Antibody replacements at the surface of YkoU

The target is the putative ATP-dependent DNA ligase YkoU from Legionella sainthelensi, possibly a single domain of it: MHEIKFDGYRIIAFIHDKKIHLKTRNNNDWTNYLLSIEQAIKKLSLQRVILDGELVLLDKHGYSDFQLLQNTIKVNANAPYVYYIFDILYYDQFDLRSLPLLKRKQILKELLAGGNKTLR

The starting binder is an antibody Fv: VH: EVQLVESGAEVKKPGSSVKVSCKASGGTFGKYGYTWVRQAPGQGLEWVGGFVLLFEVINYAQKFQGRVTITADESTSTAYMELTSLTSEDTAVYYCARGRNISWSVLDPWGQGTLVTVSS VL: DIQLTQSPSSLSASVGDRVTITCQASQDISIRLNWYQQKPGKAPNLLIYDADDLHTGVPSRFRGSGSGTDFTFTISSLQPEDIATYYCQQGFTPPLTFGQGTRLEIK

Backbone model:
Amino acid sequence: MHEIKFDGYRIIAFIHDKKIHLKTRNNNDWTNYLLSIEQAIKKLSLQRVILDGELVLLDKHGYSDFQLLQNTIKVNANAPYVYYIFDILYYDQFDLRSLPLLKRKQILKELLAGGNKTLR
Amino acid sequence: EVQLVESGAEVKKPGSSVKVSCKASGGTFGKYGYTWVRQAPGQGLEWVGGFVLLFEVINYAQKFQGRVTITADESTSTAYMELTSLTSEDTAVYYCARGRNISWSVLDPWGQGTLVTVSS
Amino acid sequence: DIQLTQSPSSLSASVGDRVTITCQASQDISIRLNWYQQKPGKAPNLLIYDADDLHTGVPSRFRGSGSGTDFTFTISSLQPEDIATYYCQQGFTPPLTFGQGTRLEIK
């Protein structure tokens, strides 16, 4: 199975109750830059979850645009960012990393089944 | 509108075994966690064990380890709990309950309960 | 295993009274504490999940609070139909465990 590659920043979402931290690959906390993503995650009502995904910003035609993302990040926390979630590492006390990737994607599909334009 | 329907009441002799069924209707069976909780007459609730098929996890409470086996038949959307080496202390109502989400942390709905009476 | 201790074990109150039940966990369980109501001869019903979130269809007189090890369940104005046994349950770590229950009666 091949993942579709996006032009964006890799962001790990750490969800613990109602506290959400959105961190870059280099462990920089970008939560305050990504309020639209934080609010979308809060609506999922997750307990203890670690998600791995790609932050993008879509242009007016629906394509990811990395330069638009670069120019918008740190300037507008409420921009219509999209967080493409391609992995789930933990759910509550369960370390899911021992499961095959296909199974972890199945769990993600069930987690996101309600449809969401922000969390994909 | 998910319903959990359990098998009928049973009367058993000491030393025998019982197998209680729990049929889920109105939803995807393998998406949720399922658990068994028992209640002796006039007593509180006691967790027996459960499973989360999607996470490939089965756990039993230590008190029942070695005497309980919990299984699932996805084709019939039915969970089973078998308890062996019965004593009069196993007389209880046995409830199945489903996780509110894809795990078992919060239980909703519950089955109607199966009374198991162990007497000679 | 995480042990949950409810207080009190039973109580009697009058219609309209404020009722408070506490649940203490033997270790930090964050907000992973749920409350159930069980009427005689019936299965338990979920009232409150994750310490303070009201389950759909549950009257607003029921409230929960707390985090860590100390949790509180409150009925703001007791109604006759609230006669039941109430249980806390932790969903933090298997094995799932319940408090011993609190039997609530009307005076």

The site includes a hydrophobic patch (Y91, F94, L96, I107) bordered by the helix residues K103 and E110, and a polar region of loops and strands (H16, D17, K18, Q47, R48). Antibody residues are always marked VH or VL, unmarked residues are the target's, and numbering is sequential along each chain. All structures and binding effects here are inferred by computation, not observed. Each step is made from the running best and compared with it.

Step 1. What happens with VH I102R in CDR-H3 and VL R32E in CDR-L1?

Prediction: Predicted binding is improved, and both replacements enter the running best. VH I102 lies against Y91, whereas the arginine forms a salt bridge with E110. VL R32 pairs with D17 but sits near the positive R48; glutamate reverses this, pairing with R48 while sitting near the negative D17. Better charge matching probably helps, though this step cannot divide the credit.

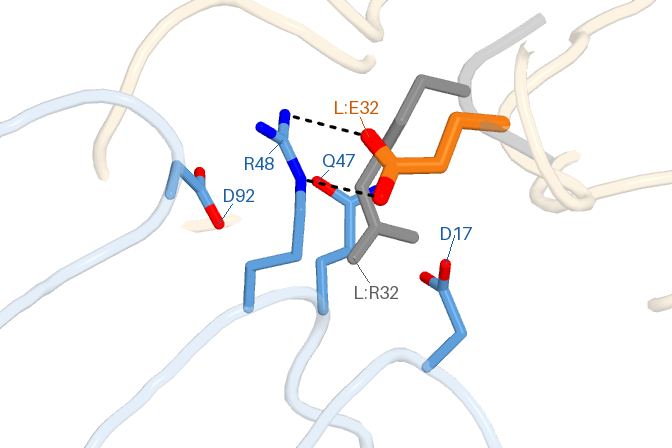
VL R32E is shown with the old side chain gray, the new one orange, and target D17, Q47, R48 and D92 blue. Each close-up shows one of several predicted models, with close polar atoms joined by dashes; the text counts only contacts that most of the models share.

Step 2. How does VL D52W in CDR-L2 fare?

Prediction: Predicted binding is essentially unchanged, so the running best stays. A salt bridge to K18 gives way to tryptophan resting against that lysine, apparently an even trade.

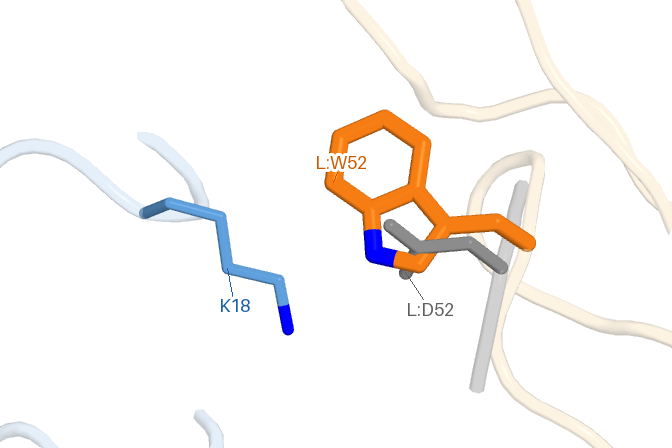
VL D52W is shown beside target K18.

Step 3. What follows from VH L54Y in CDR-H2 with VH W104N in CDR-H3?

Prediction: The pair is predicted to be severely damaging and is dropped. VH L54 normally contacts Q106, I107 and E110, and VH W104 contacts F94. The variant cannot be placed reliably on the target, so no new contacts explain the loss.

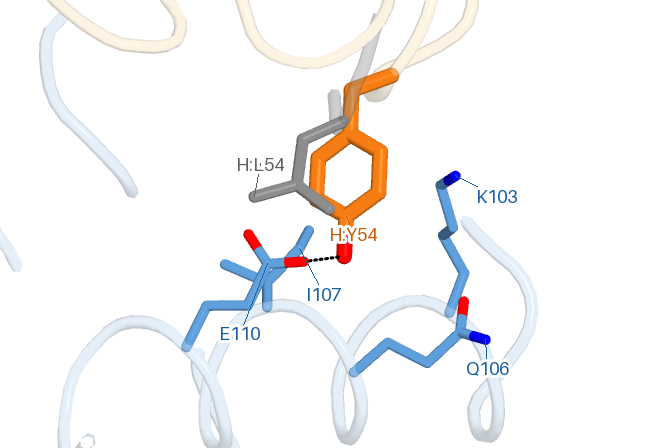
VH L54Y is shown with target K103, Q106, I107 and E110.

Step 4. What does VH V52I in CDR-H2 do?

Prediction: It is predicted to be tolerated, without displacing the running best. Both side chains touch F94, so the extra carbon seems to add little. Elsewhere, VH N101 loses a hydrogen bond to D92.

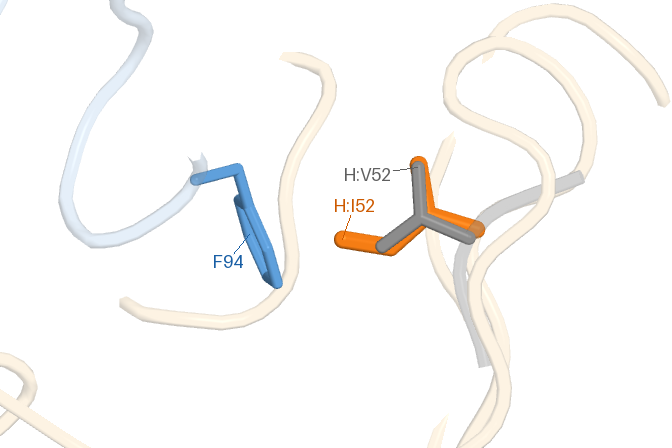
VH V52I is shown beside target F94.

Step 5. What is the effect of VL E32R together with VL F92Y in CDR-L3?

Prediction: Predicted binding is reduced, and the pair is set aside. Arginine regains the salt bridge to D17 but gives up the one to R48, while tyrosine keeps phenylalanine's contacts with R48. Hydrogen bonds from CDR-H3 to Q47 and D92 also disappear. The charge reversal is a plausible cause, but it is not isolated here.

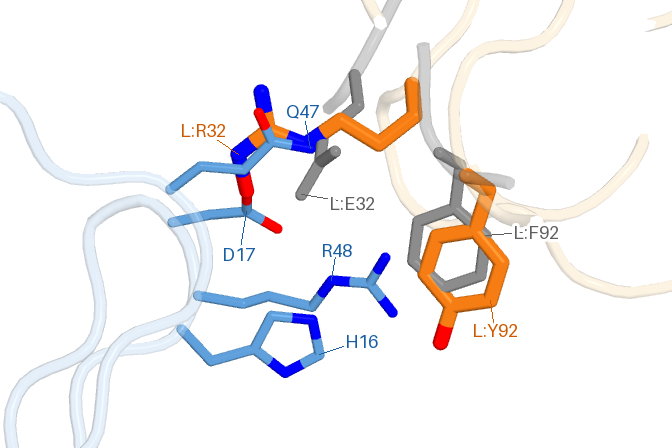
VL E32R and VL F92Y are shown with target H16, D17, Q47 and R48.

Step 6. What about VL E32T?

Prediction: This replacement is predicted to be damaging, so glutamate stays. The short, neutral threonine only grazes Q47 and R48, and CDR-H3 hydrogen bonds shift away from Q47. Relieving repulsion with D17 apparently does not repay the lost salt bridge to R48.

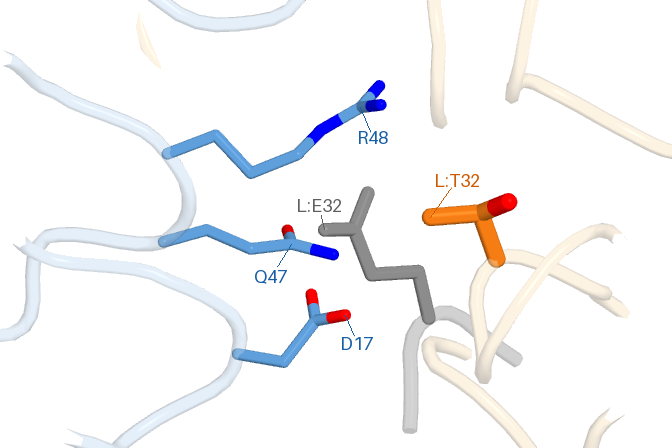
VL E32T is shown with target D17, Q47 and R48.

Step 7. How do VH L54R and VH V57F, both in CDR-H2, fare?

Prediction: Predicted binding is greatly reduced, and neither is kept. The original leucine lies against the helix around I107, and the valine against F94. Added charge or bulk may disturb this hydrophobic fit, but the variant has no trustworthy modelled arrangement to confirm it.

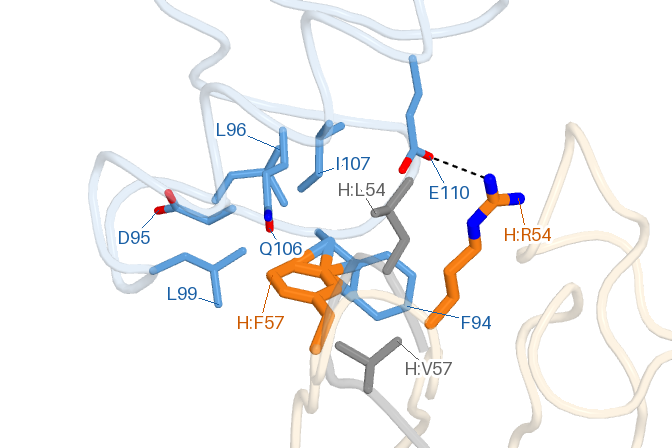
VH L54R and VH V57F are shown with target residues including F94, L96, I107 and E110.

Step 8. What comes of VH L54T with VH V106I in CDR-H3?

Prediction: Together they leave predicted binding about unchanged, and the running best stands. Threonine makes only faint contact with L99, K103 and I107, and VH 106 skims Q47 either way. New packing of VH S103 against F94 may offset the looser fit at the helix.

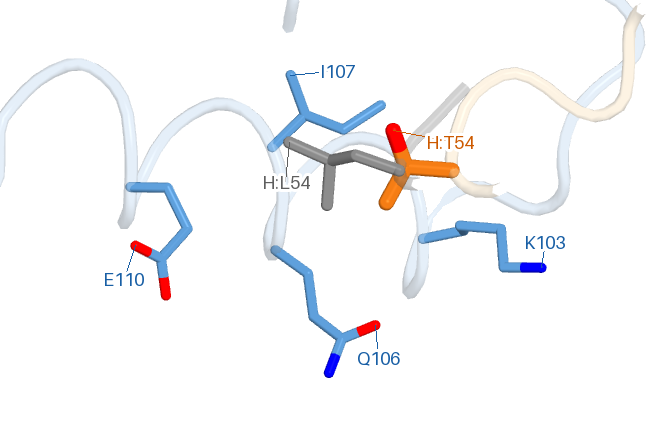
VH L54T is shown with target K103, Q106, I107 and E110.

Step 9. What does VL F92Q do?

Prediction: Predicted binding is reduced, and the replacement is discarded. The backbone hydrogen bond to R48 survives, but packing against that arginine is lost, as are CDR-H3 hydrogen bonds to Q47. A flat aromatic ring probably supports R48 better than a flexible amide does.

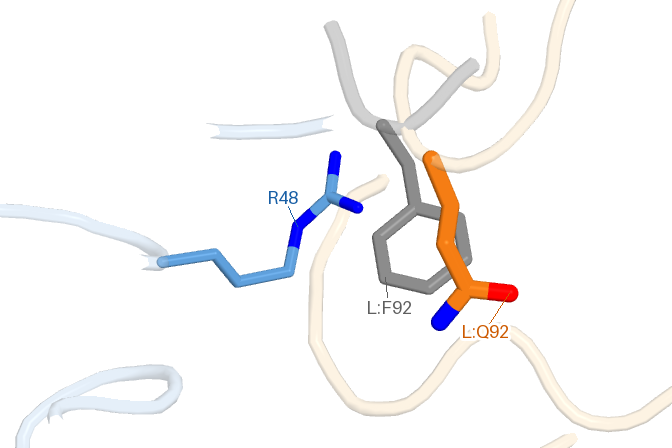
VL F92Q is shown beside target R48.

Step 10. What happens with VL F92Y alone?

Prediction: It is predicted to be advantageous and joins the running best. Tyrosine preserves the R48 contacts and adds packing and a hydrogen bond with H16, which seem to outweigh a lost salt bridge between VL D53 and K18. This points to VL E32R as the liability in step 5.

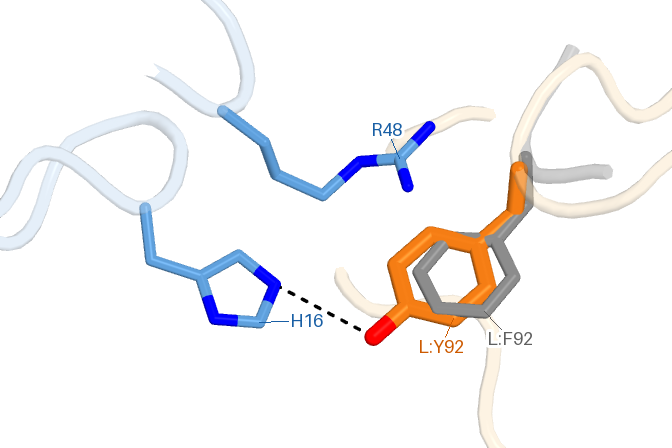
VL F92Y is shown with target H16 and R48.

Step 11. How does the design respond to VH K31W in CDR-H1 with VH L54F?

Prediction: Predicted binding is sharply reduced, and both are left behind. Tryptophan touches I107 and E110 but cannot replace lysine's salt bridge to E110. Phenylalanine contacts K103 in place of E110, while VH E56 loses its packing against K103. Lost charge pairing, added bulk or both could be responsible.

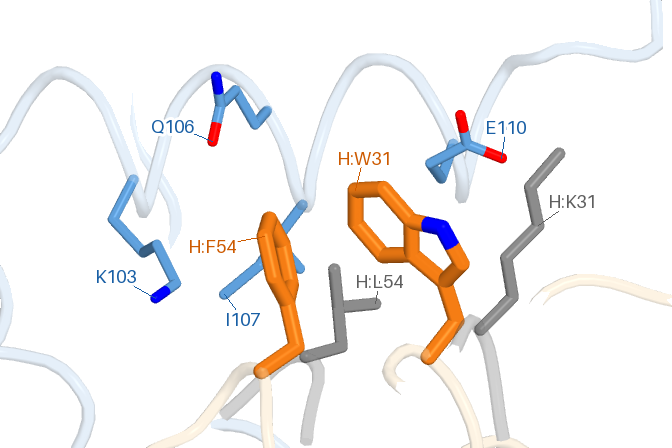
VH L54F and VH K31W are shown with target K103, Q106, I107 and E110.

Step 12. What is the effect of VH W104Y?

Prediction: Predicted binding is improved, making this the running best. Tyrosine rests against F94 as tryptophan does. VH S103 now meets F94 too, and a backbone hydrogen bond to Y91 passes from VH N101 to VH R102. The smaller ring may let CDR-H3 settle more snugly.

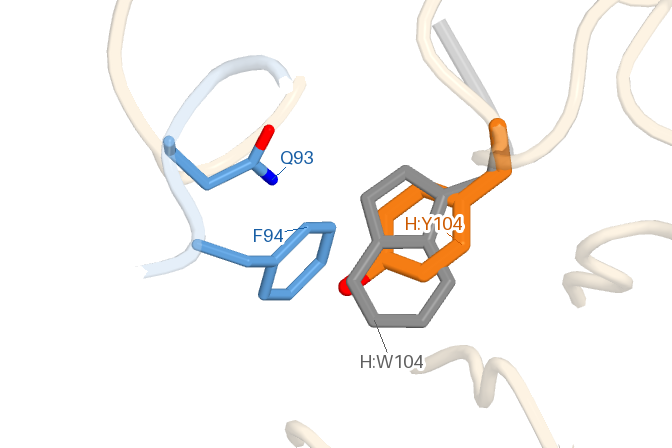
VH W104Y is shown with target Q93 and F94.

Step 13. What follows from VH L54I with VL P94I in CDR-L3?

Prediction: The combination is predicted to be damaging and is not adopted. VH I54 keeps leucine's contacts with I107 and E110, and VL I94 touches F94 as well as Q93, although VH E56 loses packing against K103. These contacts do not clearly explain the decline.

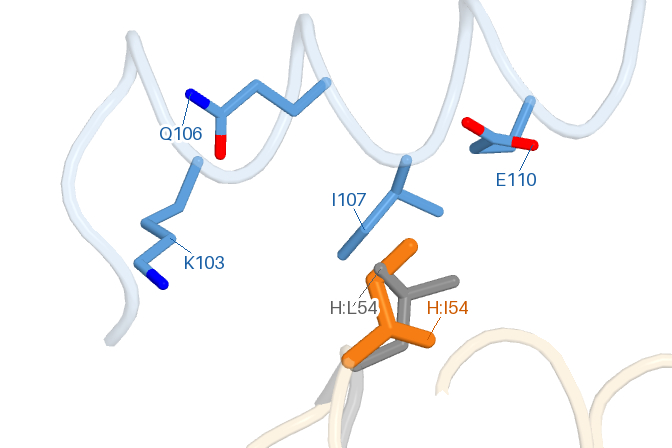
VH L54I is shown with target K103, Q106, I107 and E110.

Step 14. How do VH R102I and VH S103Y in CDR-H3 fare?

Prediction: They are predicted to be strongly damaging, so the running best stays. Isoleucine touches only L111, giving up arginine's salt bridge to E110 and hydrogen bonds with E110 and Y91. Tyrosine hydrogen-bonds to Q93 instead of D92, and both VH V52 and VH Y104 leave F94. Either replacement could drive the loss.

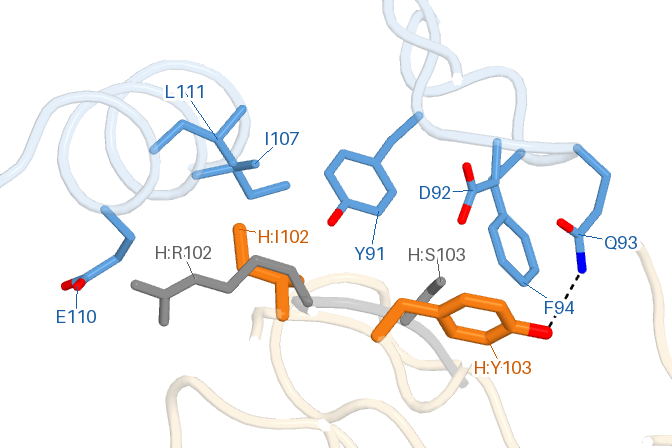
VH R102I and VH S103Y are shown with target residues including Y91, D92, Q93, F94, E110 and L111.

Step 15. What does VH L54D do?

Prediction: Predicted binding is greatly reduced, so leucine remains. Aspartate gains a salt bridge to K103 but abandons I107 and E110, and VH R102 loses hydrogen bonds to Y91 and E110. Since the small, neutral threonine is tolerated in step 8, the likely problem is negative charge near the hydrophobic I107 and acidic E110.

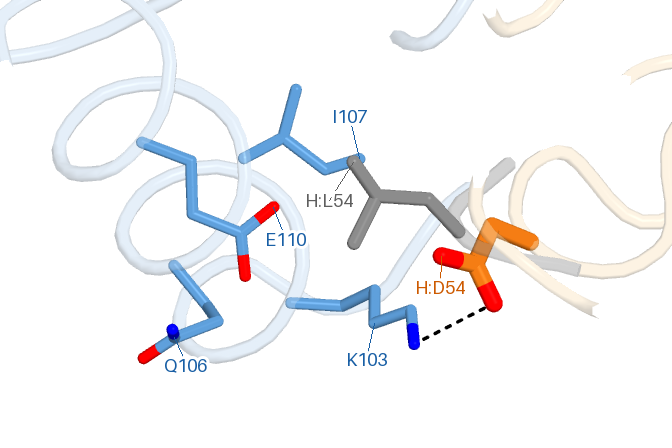
VH L54D is shown with target K103, Q106, I107 and E110.

The best design overall comes from step 12 and carries VH I102R, VH W104Y, VL R32E and VL F92Y. Its predicted binding is greatly improved over the start, with moderate confidence in the modelled interface.

Final design: VH: EVQLVESGAEVKKPGSSVKVSCKASGGTFGKYGYTWVRQAPGQGLEWVGGFVLLFEVINYAQKFQGRVTITADESTSTAYMELTSLTSEDTAVYYCARGRNRSYSVLDPWGQGTLVTVSS VL: DIQLTQSPSSLSASVGDRVTITCQASQDISIELNWYQQKPGKAPNLLIYDADDLHTGVPSRFRGSGSGTDFTFTISSLQPEDIATYYCQQGYTPPLTFGQGTRLEIK

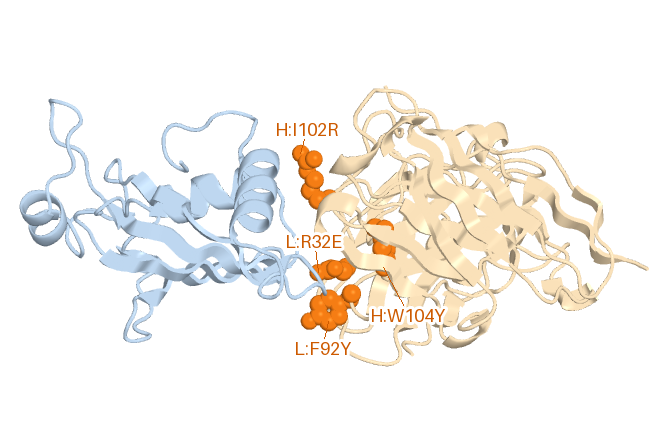
The final complex is shown with the target pale blue, the binder pale orange, and side chains that differ from the start as orange spheres.

The predictions favor a binder that covers the hydrophobic patch and matches the charges around it. VH V52, VH L54, VH F55 and VH V57 supply nonpolar cover, and tyrosine is preferred to tryptophan at VH 104, against F94. Along the helix, positive VH K31 and VH R102 pair with E110, and negative VH E56 with K103, although none is tested alone. At R48, the favored partners are glutamate at VL 32 and an aromatic ring at VL 92, especially a tyrosine that also reaches H16.

The predictions argue against aspartate at VH 54 and against giving up the salt bridge or ring packing at R48. Large side chains at VH 54 and removal of a salt bridge to E110 also look unfavorable, though that evidence comes only from paired replacements.